# Nanobody replacements against an Actinomycetes carrier domain-containing protein

The target is a carrier domain-containing protein from Actinomycetes, possibly just one domain of it.

Target sequence: MNSPGPTSPVTGLRDWLRERVAHYAERDPGSIDPAARLTAYGLDSVYALILCGDLEDHTGIVLEPTVVWDHPTIDGLAAHIEGLAARTGSPGDAR

Starting nanobody, numbered sequentially along the chain: QVQLQESGGGLVQAGGSLKLSCTASGLISSIDYMGWFRQIARKKREFVASIRLSNGKINYLDSVKGRFIISRDDAKNTLYLQMNSLKPEDTAVYYCAAFRPPDFSGGRKLSFYWGQGTQVTVSS

Folding the sequences together gives this model.
Amino acid sequence: MNSPGPTSPVTGLRDWLRERVAHYAERDPGSIDPAARLTAYGLDSVYALILCGDLEDHTGIVLEPTVVWDHPTIDGLAAHIEGLAARTGSPGDAR
Amino acid sequence: QVQLQESGGGLVQAGGSLKLSCTASGLISSIDYMGWFRQIARKKREFVASIRLSNGKINYLDSVKGRFIISRDDAKNTLYLQMNSLKPEDTAVYYCAAFRPPDFSGGRKLSFYWGQGTQVTVSS
């Protein structure tokens, strides 16, 4: 709120993830609950790997392939990746 | 339109090694990932290792990292999984997989191909 967040590879990541998950699940983005487990939308280990690759392409951050399994909601996944971005030299509002 | 043929499974003692092979044929220029998944009895298939063909990035399941090595022979369109220091918990049917992600903007759906699977049994 005080200052705009830095222009970073994770800006708007929750909205981006919602749209990707909706696309894979063939659902409207507004119907995707960012707190629900991705398996609730029928996204199996194949889509977890695809989503991990899409996230690396979108953010430029190297991710372990298990990241989607370890953080199986949009909210949890986004928070984890935002934390990685802060540690790897995106010094914006990180403290 | 992609066919995958696995080989190399079998019975091996704990601590031993096996090398799995997967030969791809057909419209292989349309895929961007190849990898190995495994199915332990009564469980869902789990990811083991992958290579992204467009950039060469390799990923491993944490529990196999350092023991399993994925590699390719481009001339033979063959993917390998060298499995070392095998443990009884590695016992599974191993599947080769190849796929192209969906086109986010164009509506192209996931193209995904599995091999028939090859059994790996690790005895203690």
């Amino acid at each position: 709120m005080n200052s705009p967040g830095p222009t970073s590879p994770v800006t708007g990541l929750r909205d981006w993830l919602r749209e990707r998950v909706a696309h894979y699940a063939e659902r409207d983005p507004g119907s995707i609950d960012p707190a629900a487990r991705l398996t609730a939308y029928g996204l199996d280990s194949v889509y977890a790997l695809i989503l991990c690759g899409d996230l690396e392409d979108h953010t430029g951050i190297v991710l372990e392939p298990t990241v989607v399994w370890d953080h199986p909601t949009i909210d949890g996944l986004a928070a984890h990746i935002e934390g990685l971005a802060a540690r790897t030299g995106s010094p914006g509002d990180a403290r | 339109q992609v066919q995958l043929q696995e080989s190399g499974g079998g019975l091996v003692q704990a601590g031993g090694s096996l090398k799995l092979s997967c030969t791809a044929s057909g419209l292989i220029s349309s895929i961007d990932y190849m990898g190995w998944f495994r199915q332990i009895a009564r469980k869902k298939r789990e990811f083991v290792a992958s290579i992204r063909l467009s950039n060469g990035k390799i990923n491993y399941l944490d529990s196999v990292k350092g023991r399993f090595i994925i590699s390719r022979d481009d001339a033979k369109n063959t993917l390998y999984l060298q499995m070392n220091s095998l443990k009884p918990e590695d016992t599974a049917v191993y599947y080769c997989a190849a796929f192209r992600p969906p086109d986010f903007s164009g509506g192209r759906k996931l193209s995904f191909y599995w091999g028939q699977g090859t059994q790996v049994t690790v005895s203690s």

The structures here are computed rather than measured, so read every effect on binding as a prediction.

## Mutant 1: F104L

What is the expected effect of F104L relative to the starting design?

Prediction: Binding is likely impaired. This replacement trades an aromatic ring in the binder's CDR3 for a smaller, branched side chain. Neither version can be placed reliably on the target, so contacts offer no explanation.

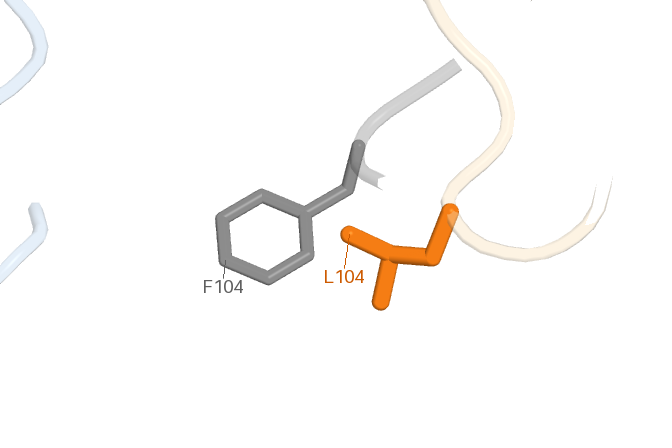
F104L, with the old binder overlaid on the new pose, the old side chain gray and the new orange; target residues, blue in close-ups, are too distant to appear. Here and below, any dashes link polar atoms that lie close in one sampled model; the text counts only contacts that most of the models share.

## Mutant 2: F99W+F112L

Does binding get worse or better with F99W+F112L?

Prediction: Worse, most likely. One CDR3 phenylalanine grows and another shrinks. The pose remains uncertain, and this mutant alone cannot separate their effects.

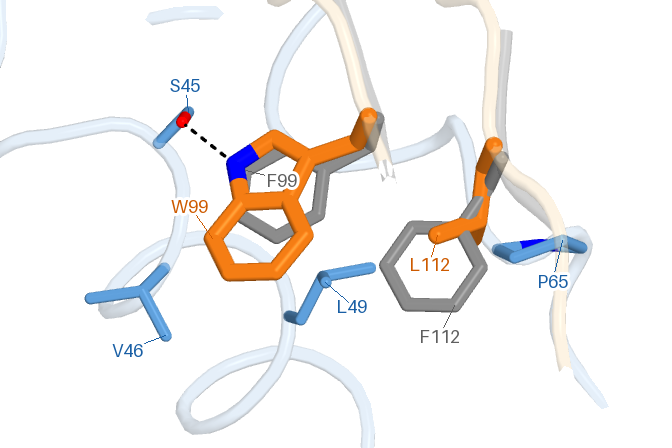
F99W+F112L, with the old binder overlaid on the new pose, beside target S45, V46, L49 and P65.

## Mutant 3: F112L

Is F112L alone likely to strengthen binding?

Prediction: Yes, likely. Leucine makes no consistent target contact here, so the reason is unclear, but the result implicates F99W in the previous setback. F112L is carried forward as the best design so far.

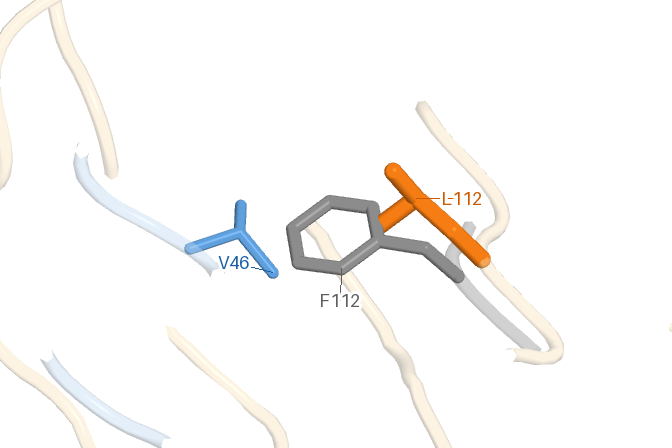
F112L beside target V46.

## Mutant 4: N59G

How is N59G expected to compare with the best design so far?

Prediction: Binding is likely improved. In CDR2, the asparagine rests against target P65, which glycine only grazes. Binder K57 loses a packing contact with target E56, but binder F47, F99 and L110 now meet target T66, L49 and V46, respectively. Removing a side chain may let the surfaces settle together. N59G is kept.

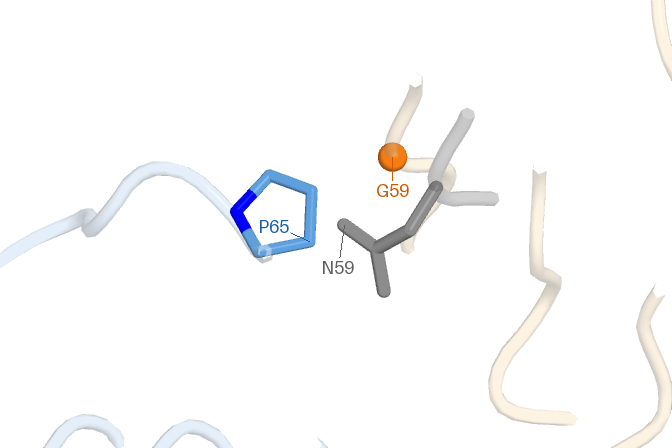
N59G beside target P65.

## Mutant 5: F104L

On this background, does F104L make binding worse or better?

Prediction: Most likely neither. The binder's phenylalanine lies against target R20 and H23, while leucine reaches only R20. The ring appears dispensable here, but the replacement is not kept.

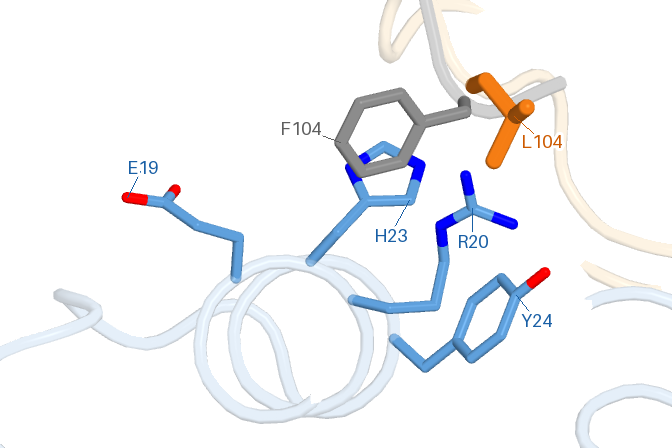
F104L beside target E19, R20, H23 and Y24.

## Mutant 6: R52H

Is R52H likely to strengthen binding?

Prediction: No, it probably weakens it greatly. R52, in the binder's CDR2, forms a salt bridge with target D57. Histidine is shorter and mostly uncharged, and with it the pose becomes unreliable, suggesting that the bridge anchors the binder.

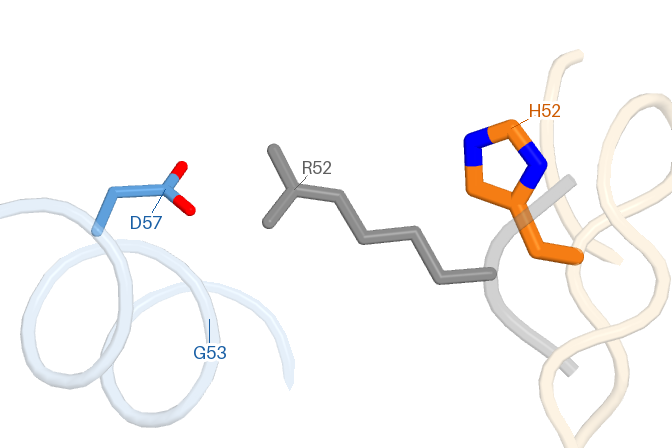
R52H beside target G53 and D57.

## Mutant 7: G59Y

What is the expected outcome of G59Y?

Prediction: Binding is likely impaired. Tyrosine presses against target P65, which glycine scarcely reaches, and hydrogen-bonds to target E56. However, binder F47 loses target T66, and binder L110 loses target V46. Both contacts arrived with glycine, so the bulk may prop the surfaces apart.

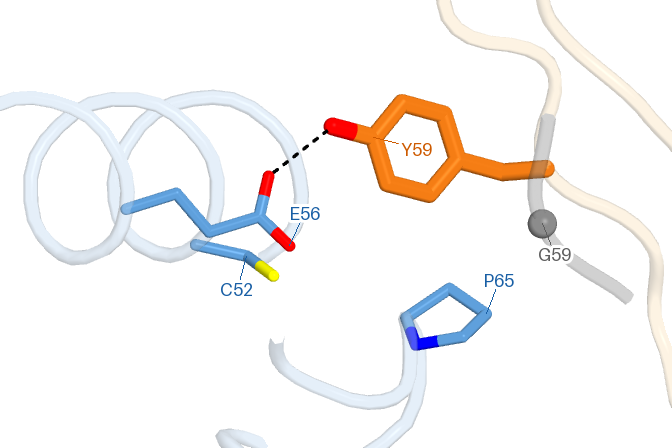
G59Y beside target C52, E56 and P65.

## Mutant 8: F104Y

Does binding get worse or better with F104Y?

Prediction: Most likely neither. Tyrosine preserves the ring's contacts with target R20 and H23 and adds a backbone hydrogen bond to H23. The extra bond brings no evident benefit, and F104 stays.

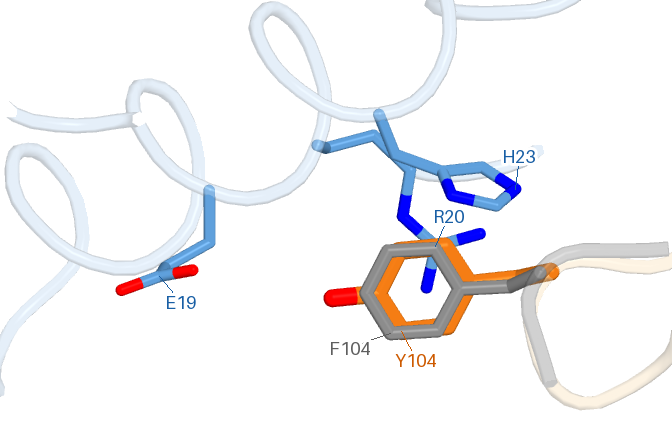
F104Y beside target E19, R20 and H23.

## Mutant 9: P101I+F104W

Is P101I+F104W likely to strengthen binding?

Prediction: No, it probably weakens it. Both larger CDR3 side chains keep their old partners, target I50 for position 101 and target R20 and H23 for 104, and both also reach target D54. Binder Y33 and R45 gain contacts too.

Yet binder K109 loses its salt bridge with target E26, and binder L110 leaves target V46. Those losses may outweigh the gains, though neither replacement can be blamed individually.

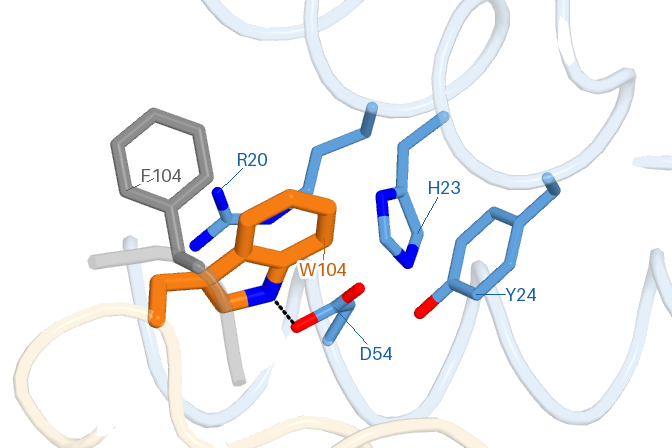
F104W, with the old binder overlaid on the new pose, beside target R20, H23, Y24 and D54.

## Mutant 10: K57F

How is K57F expected to compare with the best design so far?

Prediction: Binding is likely impaired. This CDR2 lysine forms a salt bridge with target E56 and a hydrogen bond to the backbone of target L63. Phenylalanine leans on target E56 and V62 but can make neither bond, and binder L110 loses target V46. The site seems to need a charged tip.

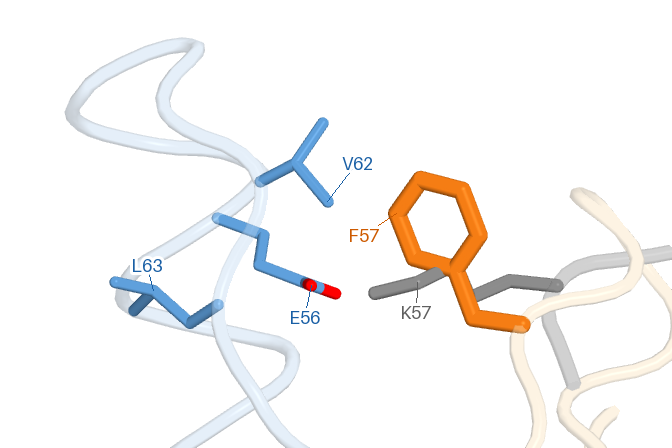
K57F beside target E56, V62 and L63.

## Mutant 11: P101A+D103S

Does binding get worse or better with P101A+D103S?

Prediction: Better, most likely. Position 101 still touches target I50, and 103 keeps its backbone hydrogen bond to target H23, so contacts do not explain the gain. Alanine may relax CDR3, or losing a negative charge may suit this acidic target, but neither replacement is tested alone. Both join the best design so far.

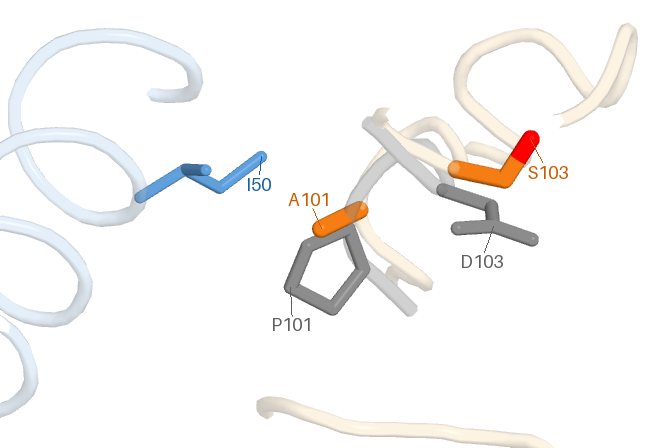
P101A+D103S, with target I50 drawn.

## Mutant 12: R52H+S103Q

Is R52H+S103Q likely to strengthen binding?

Prediction: No, it probably weakens it severely. Histidine gives up the arginine's salt bridge with target D57, along with its packing and backbone hydrogen bond at target G53. Glutamine merely brushes target H23, losing serine's backbone bond, and binder Y33 and K57 shed contacts while others form elsewhere. R52H alone was already very damaging, so it may account for much of this.

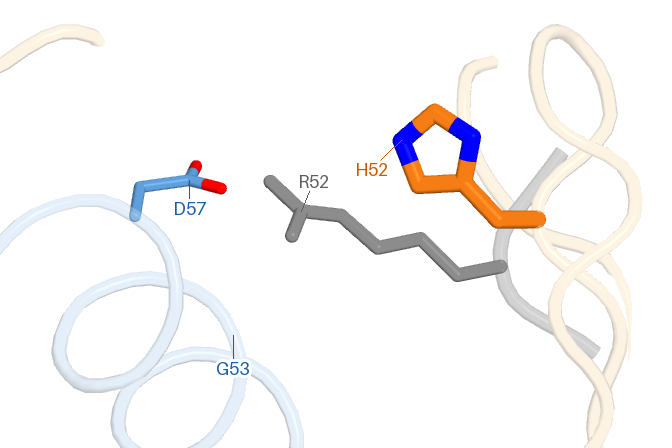
R52H beside target G53 and D57.

## Mutant 13: Y33R+F104Y

What is the expected outcome of Y33R+F104Y?

Prediction: Binding is likely much impaired. In CDR1, Y33 rests on target I50, whereas arginine contacts target L49 and forms a salt bridge with target E56. The binder shifts: its K57 loses E56, its R52 leaves target G53, and position 104 disengages. F104Y was neutral on an earlier background, so Y33R is the likelier cause, perhaps by competing with K57.

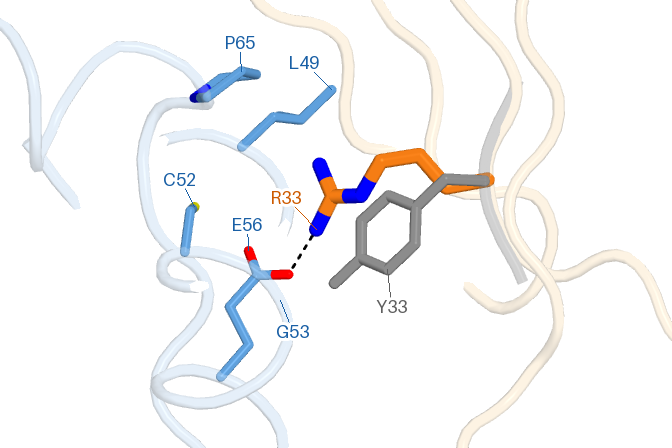
Y33R, with the old binder overlaid on the new pose, beside target L49, C52, G53, E56 and P65.

## Mutant 14: P102E+L110I

Does binding get worse or better with P102E+L110I?

Prediction: Far worse, most likely. In CDR3, P102 nestles against target Y24 and Y47, and L110 against target V46 and Y47. Glutamate finds no stable partner, while isoleucine moves to target I50. The pose changes, and binder K57 loses its bridge to target E56. Either the new charge or the altered branching could disrupt this hydrophobic fit.

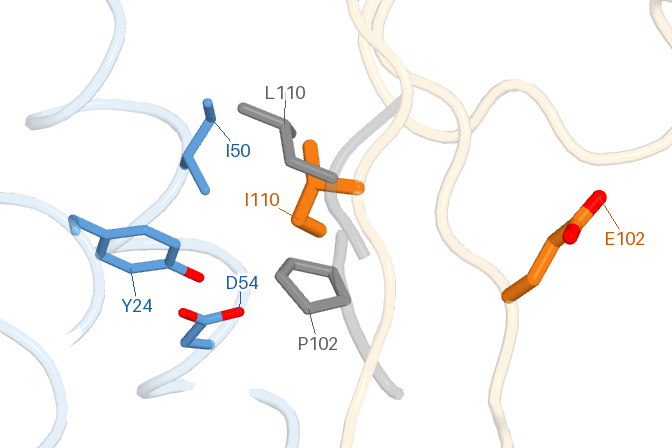
P102E+L110I, with the old binder overlaid on the new pose, beside target Y24, I50 and D54.

## Mutant 15: G107P

Is G107P likely to strengthen binding?

Prediction: No, it is probably neutral. Neither residue at this CDR3 position consistently touches the target. The loop seems to tolerate proline's rigidity without profiting from it, and glycine stays.

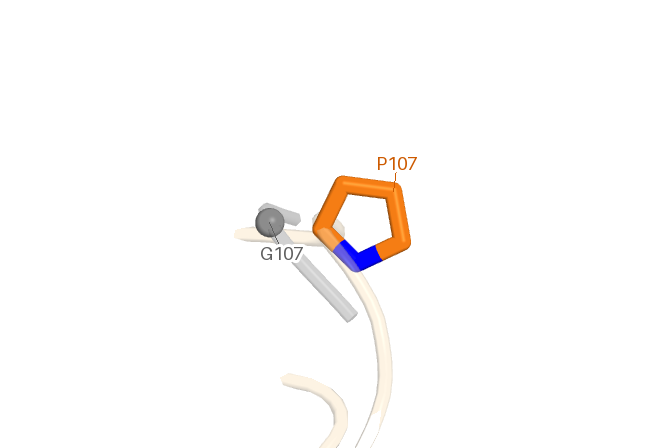
G107P, with no target residue near enough to draw.

## Mutant 16: G59D

How is G59D expected to compare with the best design so far?

Prediction: Binding is likely much impaired. Aspartate contacts target P65 more fully than glycine does, but brings its negative charge close to target E64. Binder K57 loses P65, although binder P102 gains target I50. Repulsion probably compounds the cost of a side chain here.

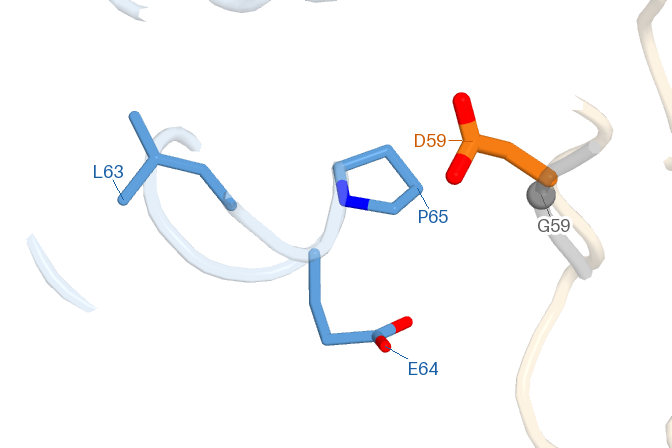
G59D beside target L63, E64 and P65.

## Mutant 17: F104P

Does binding get worse or better with F104P?

Prediction: Most likely neither. Proline gives up the ring's packing against target R20 and H23 but makes a backbone hydrogen bond to H23, while binder K57 loses target P65. Position 104 again appears tolerant, and the replacement is not kept.

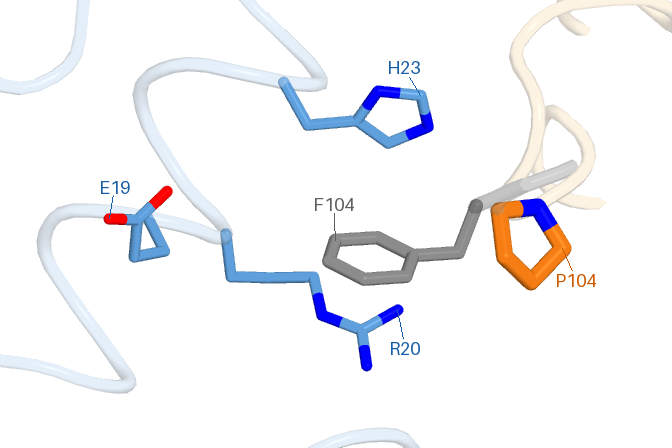
F104P beside target E19, R20 and H23.

## What this target wants from a binder

The best design overall carries N59G+P101A+D103S+F112L. It is predicted to bind far better than the starting nanobody, with moderate confidence in the modeled interface.

Final sequence: QVQLQESGGGLVQAGGSLKLSCTASGLISSIDYMGWFRQIARKKREFVASIRLSNGKIGYLDSVKGRFIISRDDAKNTLYLQMNSLKPEDTAVYYCAAFRAPSFSGGRKLSLYWGQGTQVTVSS

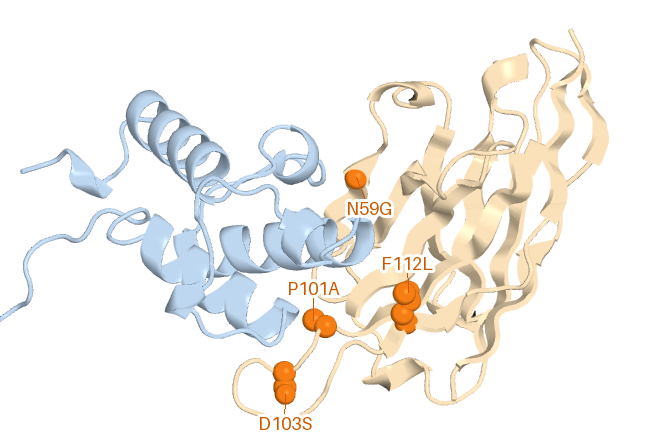
The final complex, with the target pale blue, the binder pale orange and side chains that differ from the start as orange spheres.

The predictions favor nonpolar cover for the target's helical patch of V46, Y47, L49 and I50. Binder Y33, F37, F47, F99, A101, P102, L110 and L112 supply it, with P102 also meeting target Y24 and F47 meeting target W69. Mutants that enlarge 99 or 101, or put a charge at 33 or 102, fare worse, though each carries a second replacement.

Around that patch, the models favor long, positive side chains facing the target's acids, especially binder R52 opposite target D57 and binder K57 opposite target E56. Binder K65 and K109 also pair with target E64 and E26, respectively, but are not tested directly.

At binder position 59, beside target P65, glycine is preferred to every alternative tried. Serine at 103, paired with alanine at 101, is favored and preserves the backbone bond to target H23. Positions 104 and 107 tolerate several residues once the binder is seated, with no predicted gain.

The predictions argue against removing the positive charges at binder positions 52 and 57, adding bulk or negative charge at 59, and pursuing new contacts at the expense of established ones.